# A minibinder against an Actinomycetota helix-two turn-helix protein

The binder covers one face of a helix near the target's N-terminus, where leucines and an alanine lie between two arginines, and extends onto a neighbouring patch of exposed backbone and basic side chains. The target is an integration host factor-like helix-two turn-helix domain-containing protein from an Actinomycetota bacterium, and the sequence shown may be a single domain of it.

Target sequence: MASAPTTRKTRELLLAEASKLRGQISEMLAEIADEKFSLDDLLNRRQDQVLAQIYVVKVLEKFSKIGKVRAREGLDALHIAHKHRFGDLNAEQANVLLREFKQ

Starting binder, 67 residues: SIFEKMIEAFFSIVDKVEAYVNEAKKKAAHDGKEEEAEKLTSKLQKILEKNFRKFVQYIIQSDDDDD

Predicted starting complex, target first:
């Protein structure tokens, strides 16, 4: 059973933490959509706490030059799961992503 | 919000799991298997925590896609 999930206070804390994470991810994705970072920049810092938790497909699709369809097709071609966490990408995966989606 | 309601639905499932775990612990105590019951409880706590984290990620990131 989760850490003291039977208490009302513990569940309220878990909900608040989940809501905070939702906001942090939304903010990071908005910054990516605003072109504040290159893909190379993001890959080099892929282990940053919030970025690390975002699905690779969600990061890629926010680039206007990529979009939802190309992100998914490219990941399929590279045999990288769409819901692979960005922070779990190894160096080889990061390199092939950069080559596939350069600029 | 829908986000909060989905998380509360997860906790409703946890309530049912907890009820079954409590019954299993009663039977284990009756049979003198308290150590096995504690290991089960610890294992289930880890499973529920992992599933909660996966569930939160899913509902946060699932979509923007058209459904």
């Amino acid at each position: 059973m989760a850490s003291a999930p039977t208490t009302r206070k513990t569940r309220e804390l878990l909900l608040a933490e989940a809501s905070k994470l939702r906001g942090q991810i939304s903010e990071m994705l908005a910054e990516i959509a605003d072109e504040k970072f290159s893909l190379d920049d993001l890959l080099n810092r892929r282990q940053d706490q919030v970025l690390a938790q975002i699905y690779v497909v969600k990061v890629l699709e926010k680039f206007s030059k990529i979009g939802k369809v190309r992100a998914r097709e490219g990941l399929d071609a590279l045999h990288i799961a769409h819901k692979h966490r960005f922070g779990d990408l190894n160096a080889e995966q990061a390199n092939v992503l950069l080559r596939e989606f350069k600029q | 919000s829908i986000f909060e309601k989905m998380i509360e639905a997860f906790f409703s499932i946890v309530d049912k799991v907890e009820a079954y775990v409590n019954e299993a612990k009663k039977k284990a105590a009756h049979d003198g298997k308290e150590e096995e019951a504690e290991k089960l409880t610890s294992k289930l706590q880890k499973i529920l925590e992992k599933n909660f984290r996966k569930f939160v990620q899913y509902i946060i990131q699932s979509d923007d896609d058209d459904d």

All structures and effects on binding described here come from computation, and none is measured.

The starting binder has two helices and an acidic tail. On helix 1, F3, I7 and F11 lie along the target helix between R11 and R22, and binder D15 forms a salt bridge with target R11. On helix 2, F52, V56 and I60 cover target L14, A18, L21, R22 and I25, while binder Q61 hydrogen-bonds to the backbone of target Q53 and Y55. Mutations always refer to the binder. Each variant is made from the best design so far, called the reference, and is compared with it.

## The target's N-terminal loop and the adjoining helix

L48T, in helix 2, improves predicted binding. The leucine has no stable contact with the target, whereas the threonine rests against T6 in the target's N-terminal loop. A smaller, partly polar side chain may suit this edge of the site. An unfavourable approach between binder D65 and target E61 also disappears, so the benefit need not be entirely local. L48T is carried forward.

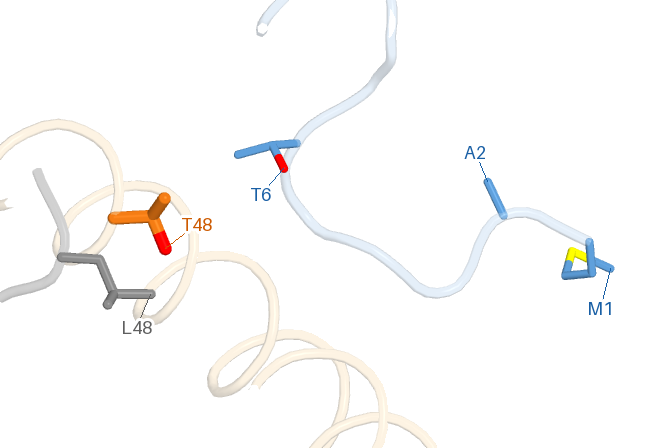
L48T beside target M1, A2 and T6, with the old side chain in gray, the new one in orange and target residues in blue. In every panel, a dashed line is a polar contact in that particular model; the discussion ignores those that don't recur across predictions.

With F3R, predicted affinity falls sharply. Binder F3, at the start of helix 1, lies over target A18, S19 and R22, and the arginine variant cannot be placed reliably on the target. Losing a flat nonpolar ring while bringing a positive charge near target R22 is a plausible cause. The reference keeps F3.

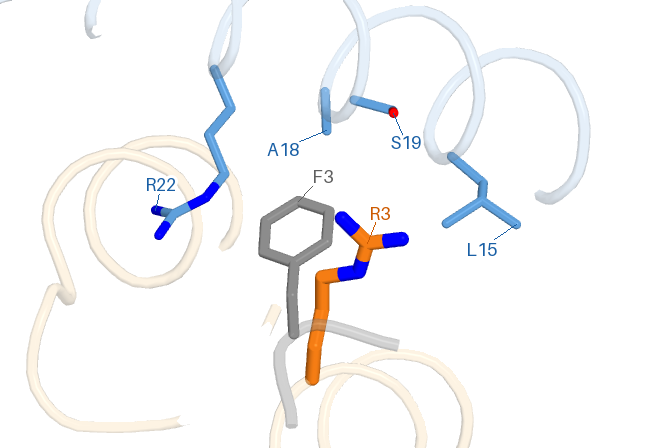
F3R, with target L15, A18, S19 and R22.

S1D leaves predicted binding essentially unchanged. Neither serine nor aspartate at the binder's N-terminus holds a contact with the target. A salt bridge appears far away, between binder D63 and target R72, without an evident benefit, and the mutation is not kept.

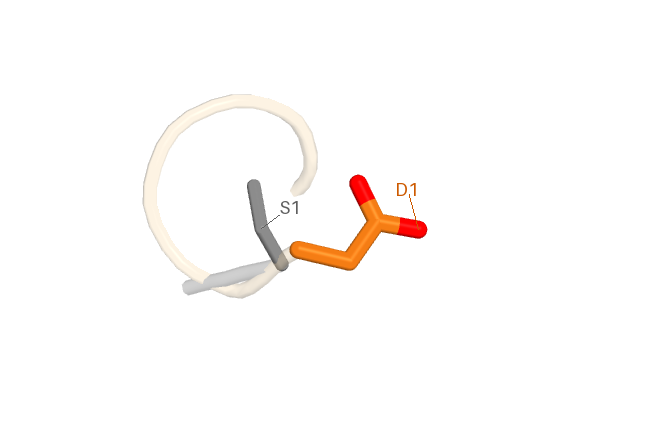
S1D, with no target residue near enough to be drawn.

The L44F variant ranks about level with the reference. Binder L44, in helix 2, touches target P5, and phenylalanine reaches target T6 as well. Meanwhile, binder E18 loses its salt bridge to target R11. The added packing and the lost charge pair may offset each other, and L44 stays.

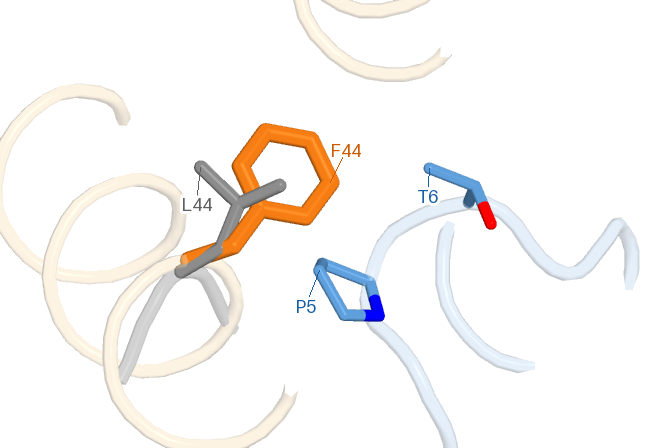
L44F next to target P5 and T6.

## Helix 2 and the acidic tail

R53Y, Q61T and D63Y together greatly reduce predicted binding. In the reference, binder R53 pairs with target E17, and binder D63 grazes target K68. Binder Q61 bonds to the backbone of target Q53 and Y55 while lying against I54 and Y55. The variant has no dependable bound arrangement. Tyrosine cannot replace the salt bridge, and a short, branched threonine may miss the backbone groups, but the three effects cannot be separated. None of the mutations is retained.

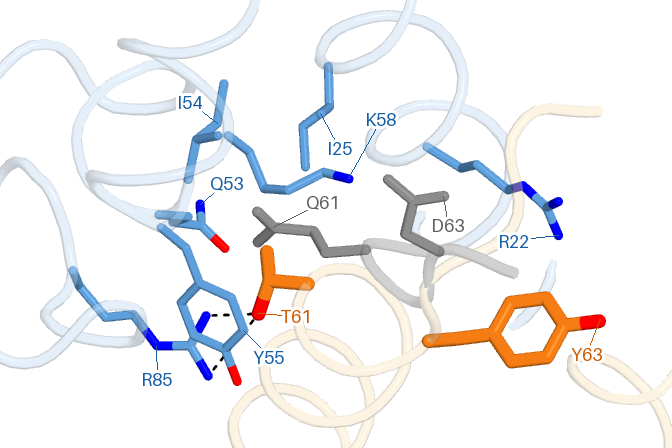
Q61T and D63Y, with target R22, I25, Q53, I54, Y55, K58 and R85.

Predicted affinity holds about steady with D65E. Either acid in this tail position forms a salt bridge with target K68, which suggests that the charge matters more than the extra methylene. Binder F3 loses its contact with target S19 at no clear cost. The reference keeps D65.

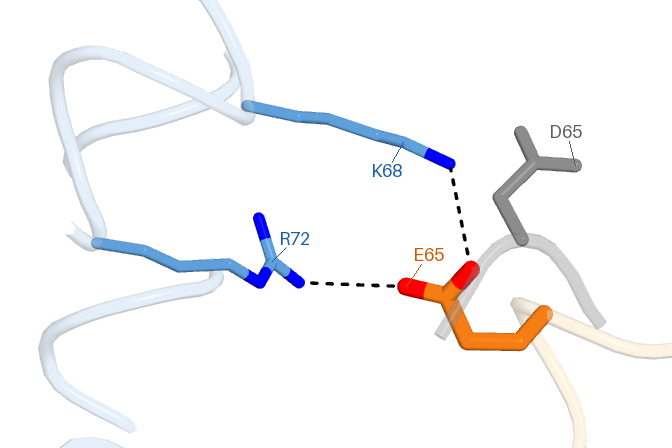
D65E near target K68 and R72.

## Around target R11 and L14

F52G is predicted to bind far more weakly. The ring of binder F52 projects from helix 2 onto target L14 and A18, and without it the binder finds no well-defined position. Glycine removes this hydrophobic cover and also tends to destabilize helices, so both the interface and the fold may suffer. F52 remains.

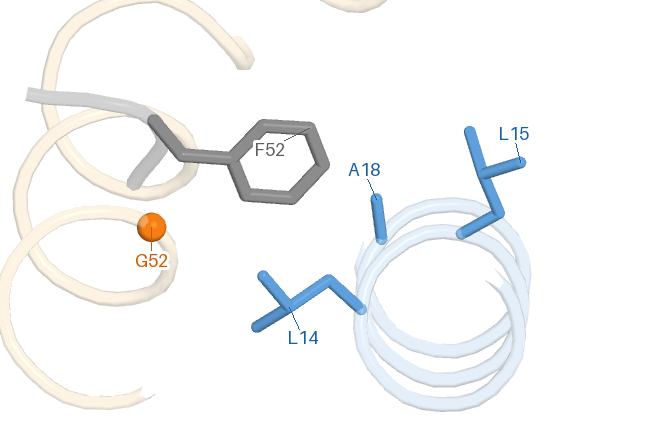
F52G, with target L14, L15 and A18.

F11L ranks far worse than the reference. Binder F11, in helix 1, lies against both R11 and L14 of the target. Leucine still touches target R11 and makes a backbone hydrogen bond to it, but contact with target L14 is lost and the binder shifts. Hydrophobicity alone seems insufficient here, perhaps because it takes the reach of an aromatic ring to span both residues. The mutation is dropped.

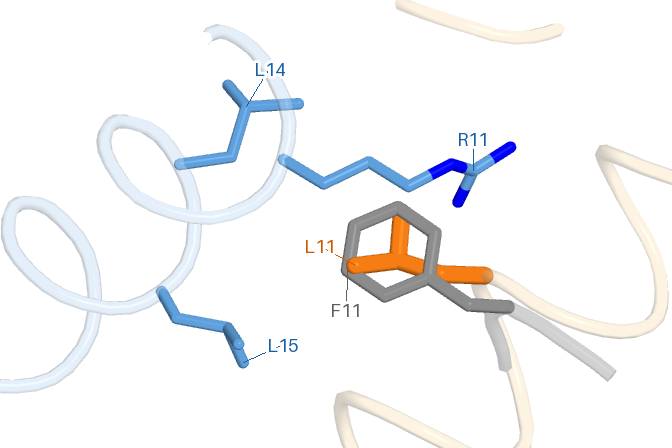
F11L beside target R11, L14 and L15.

Combining F3Q, F11Q and E18R makes predicted affinity fall steeply. Two rings that cover the target helix become polar amides. The third mutation removes binder E18, which touches target P5, hydrogen-bonds to the side chain and backbone of target T6, and pairs with target R11. No trustworthy pose emerges. Lost packing and repulsion from target R11 are both reasonable explanations, with unknown shares, and the reference stands.

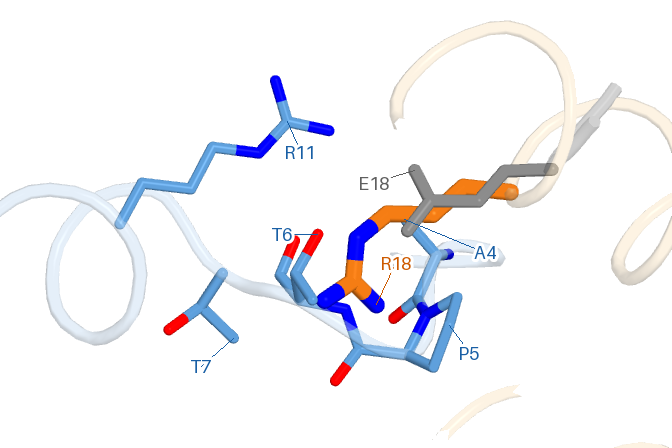
E18R, with the variant laid onto the earlier design's pose, near target A4, P5, T6, T7 and R11.

The variant carrying D15V, F52Y and D63K is predicted to bind much more weakly. Valine only brushes target R11 where aspartate formed a salt bridge, and binder E18 loses its bridge to the same arginine. Binder Y52 stays on target L14 and bonds to its backbone, but no longer covers target A18. Binder K63 finds no lasting partner. Elsewhere, binder S62 gains a hydrogen bond to target K83, and binder Q57 leaves target R85. Depriving target R11 of both acidic partners may be costly, although no single mutation is isolated. All three are set aside.

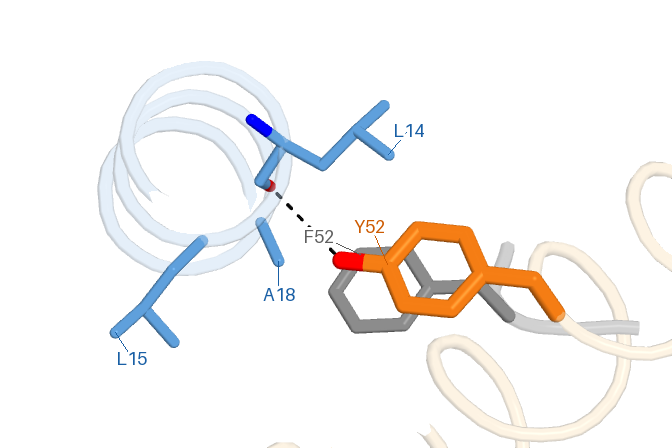
F52Y against target L14, L15 and A18.

## Helix 1 and the patch around target Y55

Predicted affinity rises with E4Y. Glutamate at this helix 1 position makes no persistent contact, while tyrosine lies on target L15 and hydrogen-bonds to target S19. Those two residues are one helical turn apart, so a nonpolar ring tipped with a hydroxyl appears well matched to the pair. E4Y joins L48T in the reference.

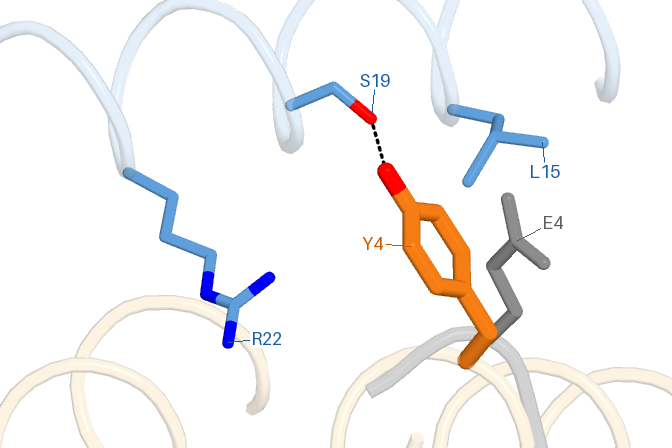
E4Y, with target L15, S19 and R22.

F11A strongly reduces predicted binding. Alanine keeps a contact with target R11 but misses target L14, and the binder moves, as it does with leucine. In the new position, binder V14 meets target L14, binder D15 meets target T7, and binder D65 pairs with target K58. These gains apparently do not repay the losses, which also include binder F3 on target S19, binder Y4 on target L15, and the salt bridge from binder E18 to target R11. The ring at position 11 seems to help set the register of helix 1, and it stays.

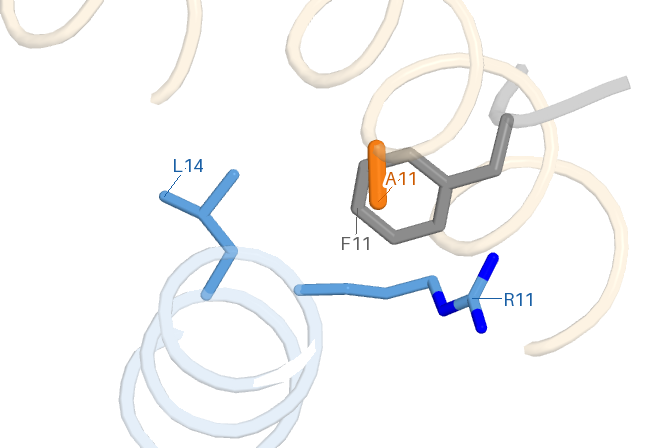
F11A beside target R11 and L14.

With Q61N, predicted binding is about unchanged. Asparagine preserves the hydrogen bonds to the backbone of target Q53 and Y55, along with the packing against target I54 and Y55. It also touches target K58, while binder Q57 loses contact with target R85. Either amide appears able to serve this patch, and the reference continues with Q61.

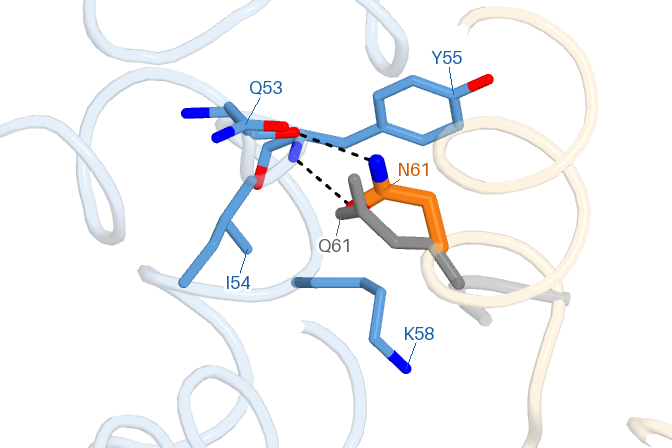
Q61N among target Q53, I54, Y55 and K58.

Y4E, E18Y and E49Q give a variant that ranks much worse. Returning position 4 to glutamate removes the contacts with target L15 and S19. Binder Y18 touches target P5 but gives up the salt bridge to target R11, and binder Q49 loses the contact that E49 makes with target L14. The bridge between binder R53 and target E17 goes too. The earlier E4Y result suggests that the reversal accounts for part of the drop, but the other two mutations are not tested alone. The variant is discarded.

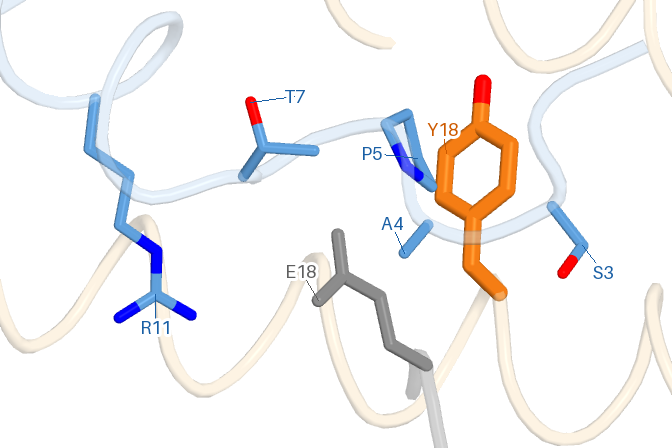
E18Y, with target S3, A4, P5, T7 and R11.

## The binder's C-terminal end and both helical faces

D67Q makes no appreciable difference to predicted affinity. The last residue of the binder has no regular partner on the target as either an acid or an amide, so its charge probably matters little. D67 is kept.

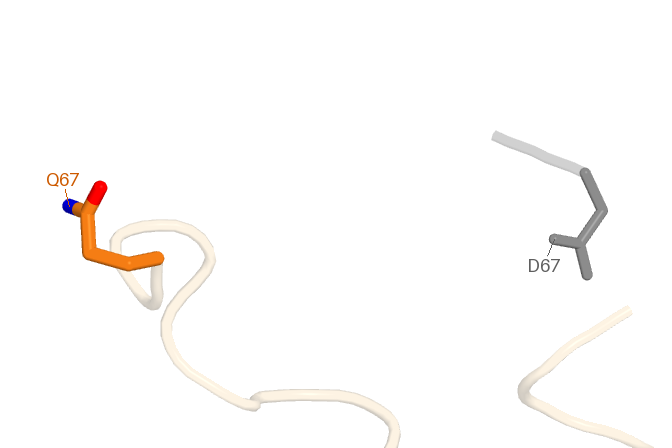
D67Q, with the old binder laid onto the new pose and no target residue close enough to be drawn.

With F11W, S62N and D66N, the binder is predicted to bind more tightly. Tryptophan keeps the contacts with target R11 and L14 and extends to target T6. Binder N62, at the end of helix 2, hydrogen-bonds to target Y55 and K83, where serine had no stable contact. Position 66 stays free of the target before and after. The broader ring fits the apparent preference for an aromatic residue at position 11, but the new hydrogen bonds could contribute as much. All three mutations enter the reference.

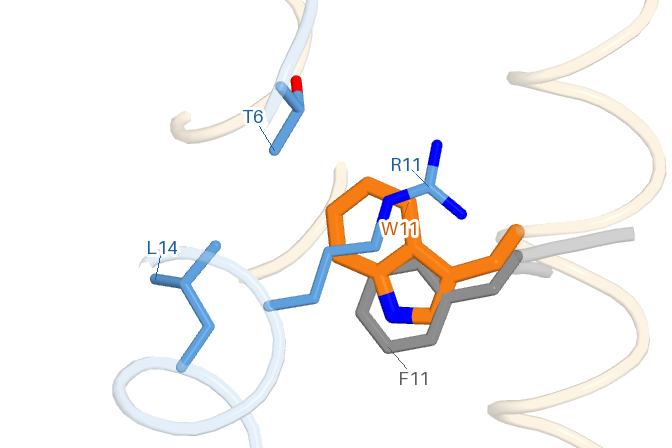
F11W against target T6, R11 and L14.

N22M, Q61N and D63E together improve predicted binding. Binder M22 makes only glancing contact with target S3, A4 and P5, where asparagine had no steady partner. Binder N61 keeps the backbone hydrogen bonds and the packing on target I54 and Y55, though not the contact with target K58. Position 63, unengaged in the reference, now forms a salt bridge with target R22 and a backbone hydrogen bond with target K58. Binder E18 also settles against target T6. Since Q61N alone is neutral in an earlier background, the longer reach of E63 is an appealing explanation, but it is not isolated. The set is carried forward.

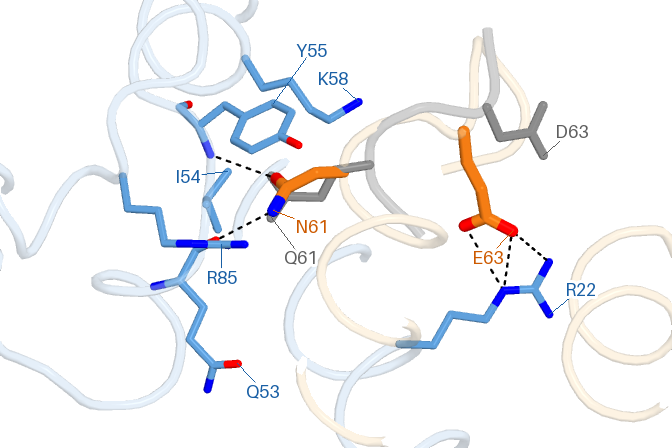
Q61N and D63E, with target R22, Q53, I54, Y55, K58 and R85.

The combination of E49I, Q57L and D67Q ranks about the same as the reference. Binder position 49 trades a contact with target T10 for one with target L14. Binder L57 loses glutamine's hydrogen bond to target Q53, but still lies against that residue and reaches target R85. Position 67 again contacts nothing consistently. New nonpolar contacts may simply balance those given up, and the mutations are not adopted.

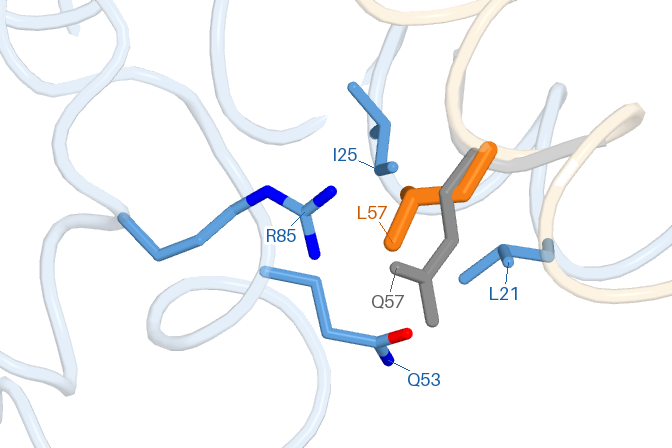
Q57L near target L21, I25, Q53 and R85.

Predicted affinity falls a long way with M22L, F52W and I60F. Binder L22 loses methionine's light touch on the target's N-terminal loop. Binder W52 retains target L14 and A18, adds target L15 and bonds to the backbone of target L14. Binder F60 adds target A18 to the L21, R22 and I25 that isoleucine covers. Binder V21, K25 and E49 also gain contacts, with target P5, S3 and L14 respectively. However, binder F3 leaves target A18, and binder Y4 loses both L15 and S19 of the target. The bulkier side chains on helix 2 may crowd the start of helix 1 off the surface they share. The reference is retained.

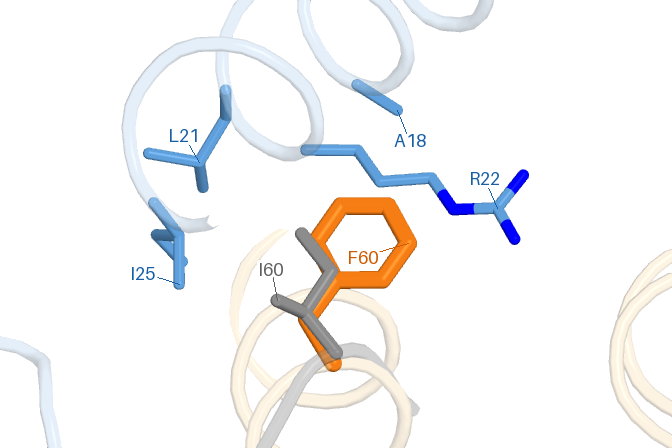
I60F, with target A18, L21, R22 and I25.

## The whole interface

The best design carries E4Y, F11W, N22M, L48T, Q61N, S62N, D63E and D66N, and it ranks far better than the starting binder. Its interface is predicted with confidence.

Final binder: SIFYKMIEAFWSIVDKVEAYVMEAKKKAAHDGKEEEAEKLTSKLQKITEKNFRKFVQYIINNEDDND

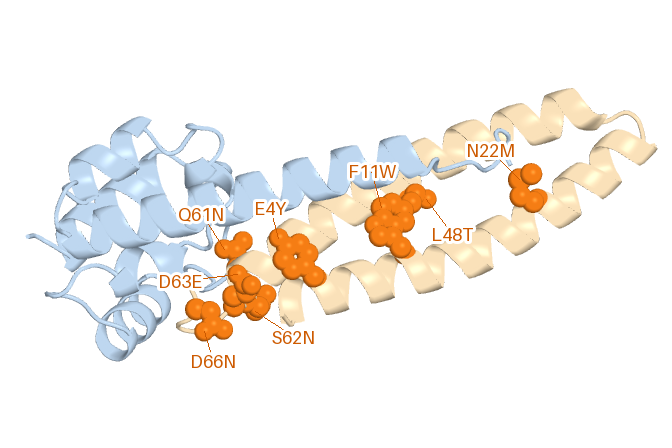
The final complex, with the target in pale blue, the binder in pale orange and the side chains that differ from the start as orange spheres.

The predictions favor aromatic cover along the target helix. On the binder, this means phenylalanine at position 3 over target A18, S19 and R22, tyrosine at 4 across target L15 and S19, and a large ring at 11 spanning target R11 and L14, which is tryptophan in the best design. Binder I7, F52, V56 and I60 complete the hydrophobic centre, and threonine is preferred to leaucine at position 48.

Around that centre, the favored designs match the target's charges and polar groups. Binder D15 and E18 pair with target R11, binder R53 with target E17, binder E63 with target R22, and an acid at binder position 65 with target K68. Either amide at position 61 satisfies the backbone of target Q53 and Y55, and binder N62 adds hydrogen bonds to target Y55 and K83. The substitutions at the binder's two termini matter little.

The predictions disfavor arginine at binder position 3, leucine or alanine at 11, and glycine at 52. With less certainty, because the evidence comes from combined mutations, they also argue against removing the acids that face target R11 and against enlarging positions 52 and 60 together, where extra contacts on helix 2 come with losses on helix 1.